Our target is tenascin, with this sequence: MRLDAPSQIEVKDVTDTTALITWMPPSQPVDGFELTYGIKDVPGDRTTIDLTEDENQYSIGNLKPDTEYEVSLISRRGDMSSNPAKETFTTGLAAALEHHHHHH

Our starting nanobody, numbered sequentially along its chain, is: QVQLVESGGGLVQPGGSLRLSCAASRSTSSFQFTGWYRQAPGKERESVASHQYRVPPNYADSVKGRFTISRDNAKNTVYLQMNSLKPEDTAVYYCTTLLRGGGPASWGQGTQVTVSS

Computed backbone of the complex, before any changes:
């Protein structure tokens, strides 16, 4: 008995402090997903979020600028979990906040 | 798009308290992330307090136990309660938010907090 991981994991709209994670759920029925992220190669500071079967994206805030992150996604059904699907991304350089809010 | 307007900054003595408000032009129930950042002169901006969908509130170590983030959905307002203020808390404080479903982050214009020693 095998549970497939989510596919087509993408990291979009990356800024200095935010990112949008999207994925395609597997064709098998699932109860939900487990999203984990943290700074790459720093295993002790991870954030894990449980998501429902109807969710296929998650916007992450409060990221450190100019920092490489790892994101991992697991499908869940009952006591079964898939292998993790993983991606990495790097946040942008920090920018002065006063310059971000110039009027149009 | 979300407009954010901070208020509640000012001059306060060490040990004092301030409550910052961030009024939003849209329902705060649609926010994926709300956060408070600060930037002191000559320093990089830093996250102070944040609350993300399905994650407990997070605080910088320097403010844990003194600052509390909260919101009032009836008023579409996010708050930062700042107690036991210290001179090192002097900075411009900004609120920021992301909507559920993504899109660009919104930032307020900032409010100055000055804690005189």
């Amino acid at each position: 008995m095998r549970l497939d991981a989510p596919s087509q994991i993408e990291v979009k709209d990356v800024t200095d402090t935010t990112a949008l994670i999207t994925w395609m759920p597997p064709s098998q029925p699932v109860d939900g997903f487990e999203l984990t992220y943290g700074i790459k190669d720093v295993p002790g500071d991870r954030t894990t979020i449980d998501l429902t079967e109807d969710e296929n994206q998650y916007s992450i805030g409060n990221l450190k600028p100019d920092t490489e992150y790892e994101v991992s996604l697991i499908s869940r059904r009952g006591d079964m979990s898939s292998n993790p699907a993983k991606e990495t991304f790097t946040t942008g350089l920090a920018a002065a906040l006063e310059h971000h809010h110039h009027h149009h | 798009q979300v407009q954010l307007v901070e208020s509640g900054g000012g001059l306060v003595q060490p040990g004092g308290s301030l409550r910052l408000s961030c009024a939003a032009s849209r329902s705060t129930s649609s926010f994926q992330f709300t956060g408070w950042y600060r930037q002191a002169p000559g320093k990089e901006r830093e996250s102070v307090a944040s609350h993300q969908y399905r994650v407990p509130p997070n605080y910088a170590d320097s403010v844990k136990g003194r600052f509390t983030i909260s919101r009032d959905n009836a008023k579409n307002t996010v708050y930062l309660q700042m107690n036991s203020l210290k001179p090192e808390d002097t900075a411009v404080y900004y609120c920021t938010t992301l909507l559920r479903g993504g899109g660009p982050a919104s930032w307020g214009q900032g409010t100055q907090v000055t804690v005189s020693s």

Every structure and every change in binding here is predicted computationally, and none has been confirmed by measurement.

Let's begin with L98F/G102I, both in the binder's CDR3. Relative to the parent sequence, meaning the best design so far, this pair is predicted to weaken the association with tenascin. Phe98 keeps leucine's contact with target Thr18 and also reaches target Ser59. But Ile102 loses the backbone hydrogen bond that glycine makes to that serine, and binder Arg54 loses one to the backbone of target Asp50. We can't separate the two mutations, and we keep neither.

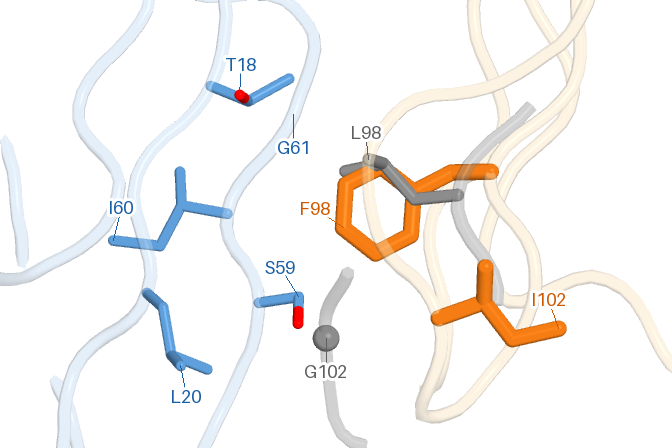
Here is L98F/G102I near target Thr18, Ser59 and Gly61, with old side chains gray, new ones orange and target residues blue. In every panel, a dashed line is a polar contact in that particular model; the text counts only contacts that most of the models share.

If we make R54H, in CDR2, the binder is expected to bind worse. Arginine lies against target Ile49, hydrogen bonds to the backbone of target Asp50 and forms a salt bridge with target Glu55. Histidine retains only the isoleucine contact, probably because it is shorter and mostly uncharged. Binder Gln32 and Tyr53 lose hydrogen bonds too, and we keep the arginine.

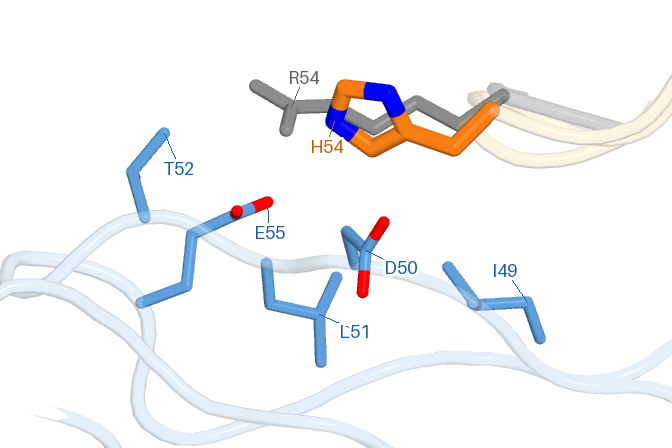
R54H is shown with target Ile49, Asp50 and Glu55.

Next to the parent sequence, the N58D mutant is modelled to bind about equally well. This CDR2 position only grazes target Asn62 with either side chain, which may be why a negative charge is tolerated. Some packing is lost elsewhere at no apparent cost, and the parent sequence stays.

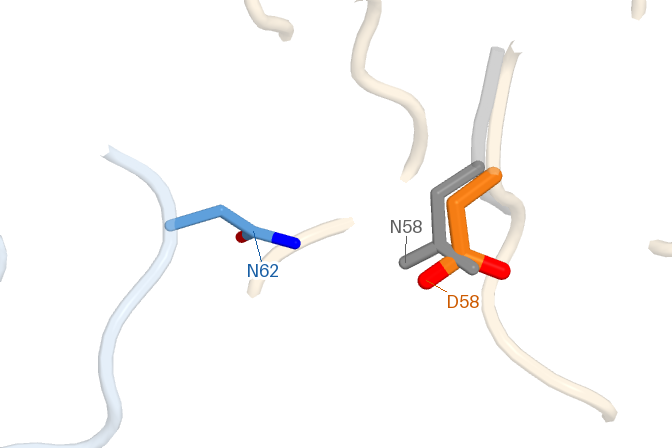
N58D appears beside target Asn62.

For the complex, Q32V/L98Q is predicted to be a strongly affinity-reducing change. In the parent sequence, Gln32 of CDR1 hydrogen bonds to the backbone of target Ser59, while binder Leu98 rests on target Thr18. Valine's side chain cannot make that bond, and glutamine puts a polar group where leucine was. Either could matter, but this mutant cannot be placed reliably on the target, so we have no new contacts to inspect.

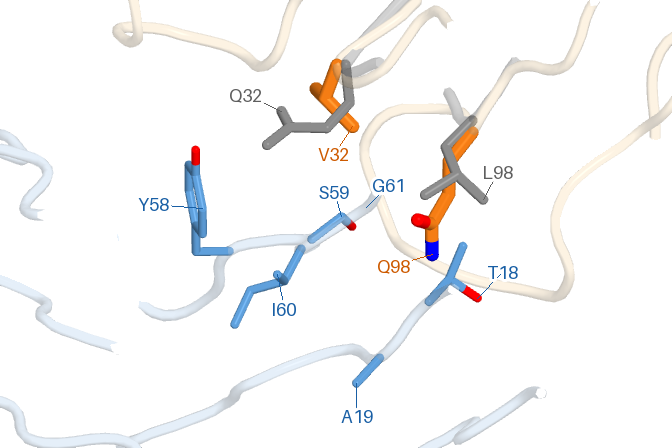
Q32V/L98Q is drawn with target Thr18, Tyr58 and Ser59.

Relative to the parent sequence, L98Y strengthens the predicted association. Where leucine touches only Thr18 on the target, tyrosine also covers Ser59, Ile60 and Gly61, and hydrogen bonds to that glycine's backbone. A broad ring tipped with a hydroxyl seems well suited to this stretch.

The binder also shifts. Its Gln32, Arg54 and Leu99 backbone gain hydrogen bonds to target Tyr58, Thr52 and Ser59, respectively, while the losses include a salt bridge from framework Arg45 to target Asp16. We carry L98Y forward.

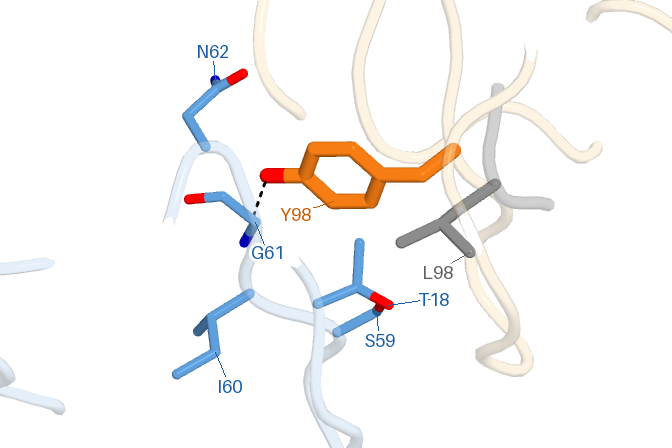
L98Y is shown with target Thr18 and Ser59 through Asn62.

If F33Y is made, in CDR1, the binder is expected to bind about as well as before. Both rings lie against target Asn62, and tyrosine adds a hydrogen bond to it. That bond may only repay the cost of taking the polar groups away from water. We stay with Phe33.

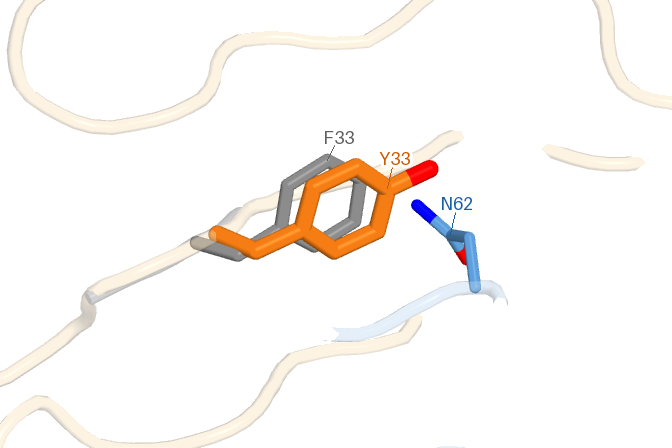
Here we see F33Y and target Asn62.

Next to the parent sequence, the Y98S mutant is predicted to bind worse. Serine only brushes target Thr18, giving up the contacts along target Ser59 to Gly61, and binder Gln32 and Gln52 lose their hydrogen bonds to target Tyr58. Serine has a hydroxyl too, but apparently lacks the reach and surface of the ring. Tyr98 stays.

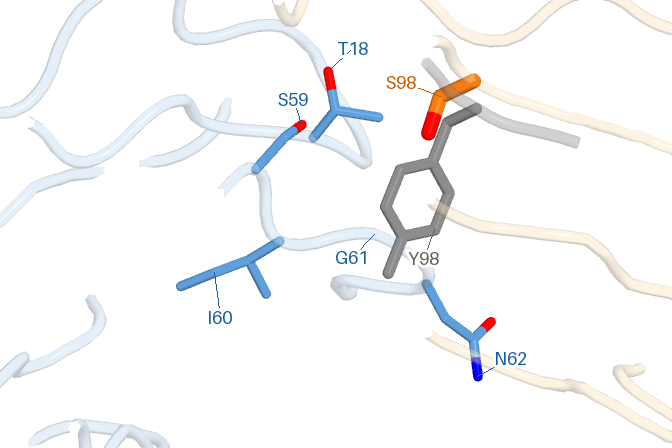
Y98S appears with target Thr18 and Ser59 through Asn62.

For the complex, Y53R/R100K is computed to be an affinity-enhancing change. In CDR2, Arg53 preserves tyrosine's packing and backbone hydrogen bond with target Tyr58, and turns a hydrogen bond with target Glu55 into a salt bridge. In CDR3, position 100 skims target Leu20, Gln57 and Ser59 as either arginine or lysine. Binder Arg54 loses its bond to target Thr52. The new charge pairing is a plausible explanation, but neither mutation is tested alone, and both go forward.

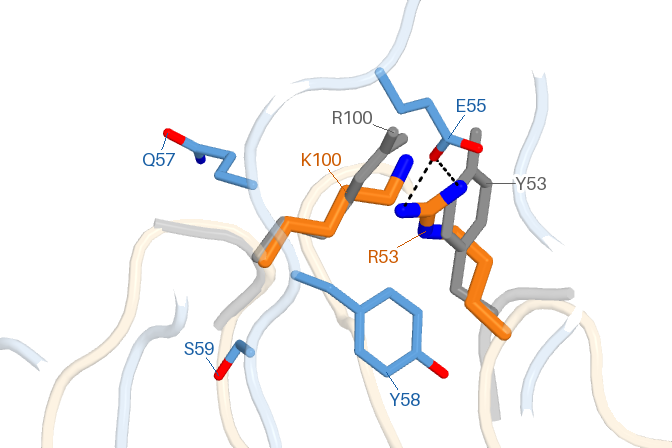
Y53R/R100K is drawn with target Glu55, Gln57, Tyr58 and Ser59.

Relative to that new parent sequence, P57E strengthens the modelled association. Neither proline nor glutamate makes a lasting contact with tenascin from this CDR2 position, so the contacts don't explain the gain. Glu57 joins the parent sequence.

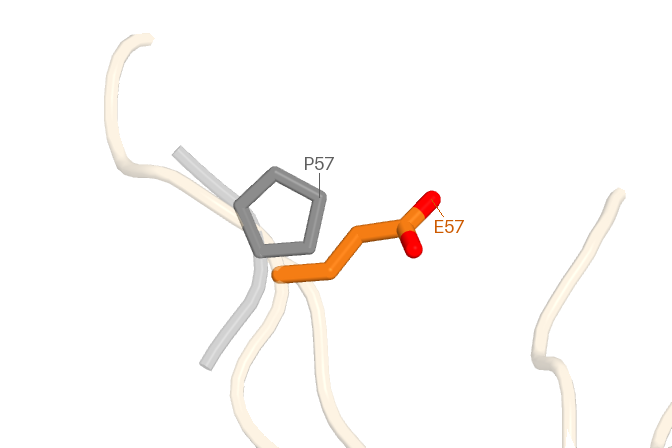
P57E is shown with no target residue close enough to draw.

If we make Q32W/Y98L, the binder is expected to bind far worse. Bulky tryptophan replaces a glutamine that hydrogen bonds to target Tyr58 and the backbone of target Ser59. Leucine removes the ring and hydroxyl that engage target Gly61. No dependable bound arrangement emerges, and we can't say how much each mutation costs. We keep neither.

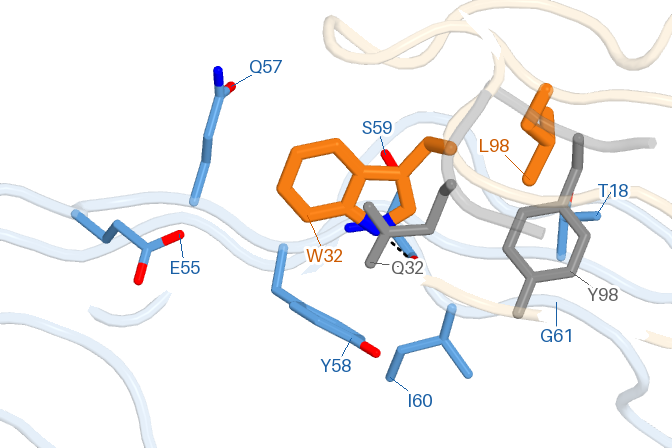
Q32W/Y98L appears with target Thr18, Tyr58, Ser59 and Gly61.

Next to the parent sequence, the F33H mutant is predicted to bind far worse. Phenylalanine rests against target Asn62, whereas with histidine the binder's placement becomes uncertain. Since tyrosine was tolerated here, the position may prefer a larger, less polar ring than histidine's, though that contact alone hardly explains so large a drop.

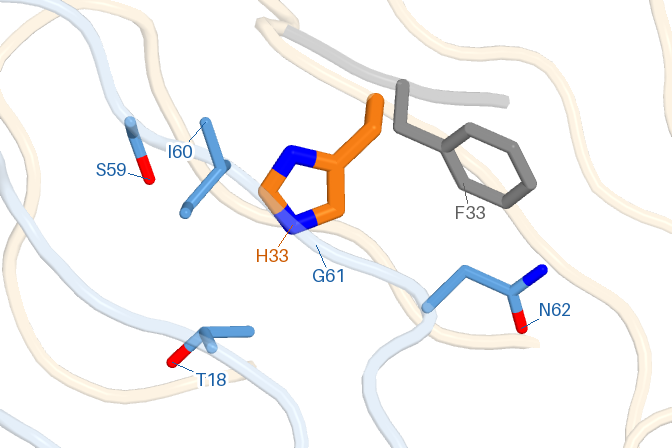
F33H is shown with target Thr18, Gly61 and Asn62.

For the complex, K100N is computed to be a strongly affinity-reducing change. Like lysine, asparagine makes only glancing contact with target Leu20, Gln57 and Ser59. Elsewhere, binder Arg54 loses its packing against target Leu51. The positive charge shared by lysine and arginine may matter at position 100, but the contacts leave the size of the effect unexplained. We retain Lys100.

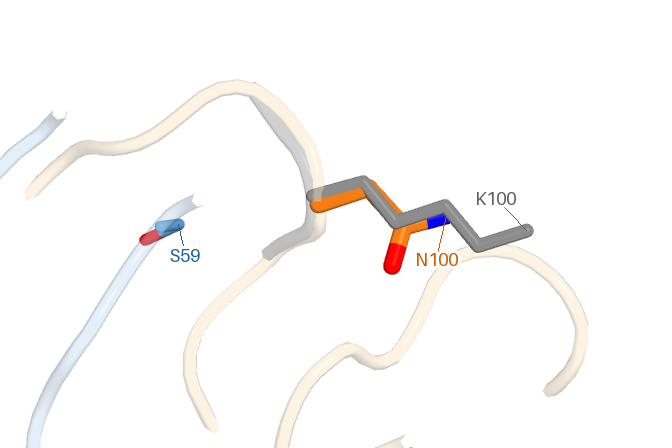
Here is K100N beside target Ser59.

Relative to the parent sequence, G102M/P104D greatly weakens the predicted association. Before the change, binder Gly102 grazes target Leu20 and Ser59, and binder Pro104 sits against target Thr15. Afterward, the binder cannot be positioned with confidence. Glycine permits unusual backbone angles and proline restricts them, so replacing both may reshape CDR3, though we can't single out either mutation.

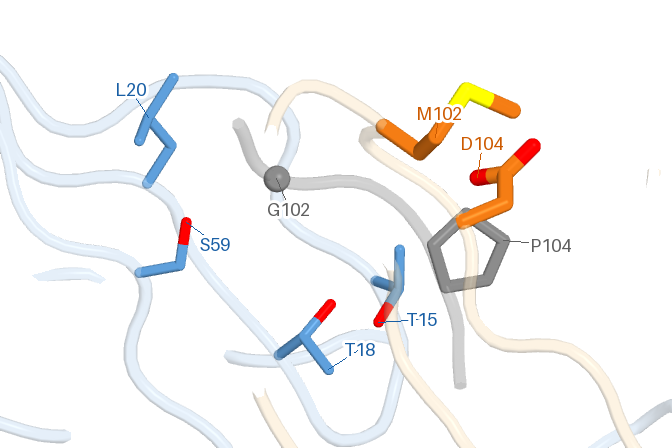
G102M/P104D is drawn with target Thr15, Thr18, Leu20 and Ser59.

If Y98Q is made, the binder is expected to bind far worse. Glutamine still touches target Thr18 and makes a hydrogen bond to target Ser59, but no longer engages target Ile60 or Gly61. The binder shifts, and its Leu99 and Gly103 lose their backbone hydrogen bonds to target Ser59 and Thr18. Framework contacts return, including the salt bridge from Arg45 to target Asp16, without making up the difference. Tyrosine, which we keep, may help seat the whole loop.

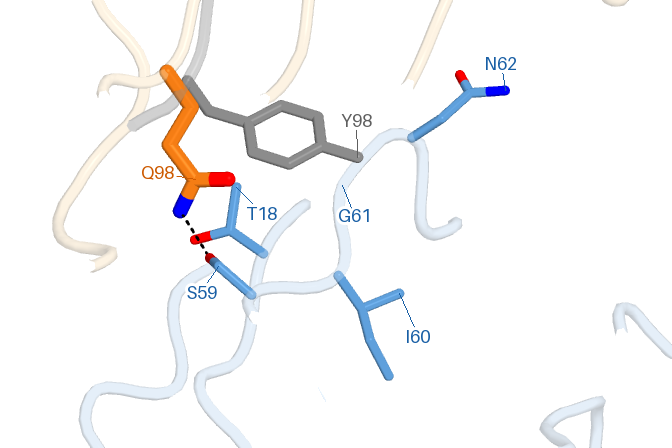
Y98Q appears with target Thr18 and Ser59 through Asn62.

Next to the parent sequence, the G102L mutant is modelled to bind far worse. Glycine lies just within reach of target Leu20 and Ser59, while leucine finds no stable contact. The binder moves, giving its Phe33 new packing but pulling its Gln32 off target Tyr58 and the backbone of target Ser59. Here the glycine mutation stands alone, suggesting that this spot needs a small or flexible residue. That also fits the isoleucine and methionine mutants.

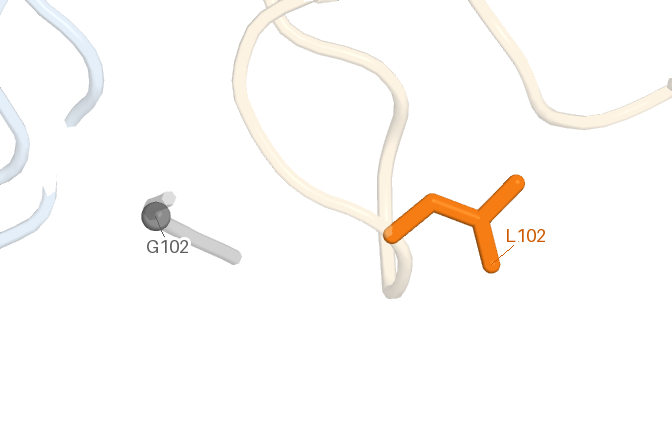
G102L is shown with the old binder laid onto the new pose and no target residue near enough to draw.

For the complex, F33S is predicted to be an affinity-reducing change. Serine loses the ring's contact with target Asn62 and makes no steady replacement, presumably because it is too short. The penalty is smaller than with histidine, so size alone can't account for this position's preferences. Phe33 stays.

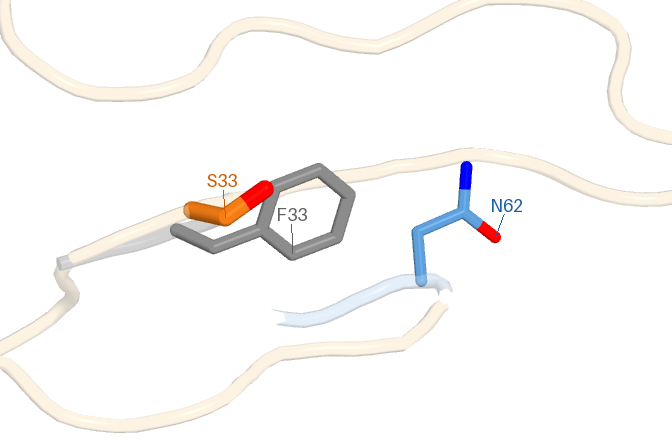
F33S is drawn beside target Asn62.

The best design overall carries Y53R/P57E/L98Y/R100K. It is predicted to bind far better than our starting nanobody, and its interface is modelled with confidence.

Its sequence is: QVQLVESGGGLVQPGGSLRLSCAASRSTSSFQFTGWYRQAPGKERESVASHQRRVPENYADSVKGRFTISRDNAKNTVYLQMNSLKPEDTAVYYCTTYLKGGGPASWGQGTQVTVSS

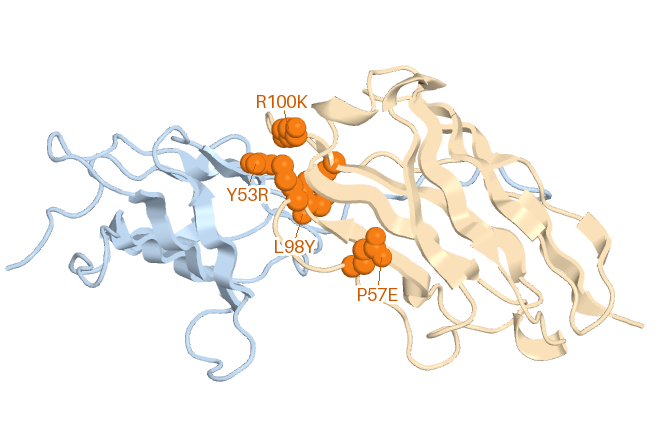
The whole final complex has tenascin in pale blue and the binder in pale orange, with side chains that differ from the start as orange spheres.

So what does tenascin want from a binder? The predictions favor one that engages the target's Tyr58 to Asn62 stretch, backbone included, along with its Thr18 and Glu55. In the binder's CDR3, they favor tyrosine at 98, whose ring covers that surface while it hydrogen bonds to target Gly61. Backbone hydrogen bonds from binder Leu99 and Gly103 accompany it, and Gly102 and Pro104 are best left in place.

In CDR2, they favor long, positive side chains at 53 and 54 facing target Glu55, although Arg53 arrives only together with Lys100. Binder Gln52, never varied, hydrogen bonds to target Tyr37 and Tyr58. In CDR1, the favored design keeps Gln32 for hydrogen bonding, with phenylalanine or tyrosine acceptable at 33. Glutamate over proline at binder position 57, and lysine over asparagine at 100, are also favored, for reasons the contacts don't reveal.

The predictions argue against smaller side chains at binder position 98, bulk at 102, histidine at 54, and histidine or serine at 33. And as Tyr33 and Gln98 show us, a new hydrogen bond does not by itself mean better predicted binding.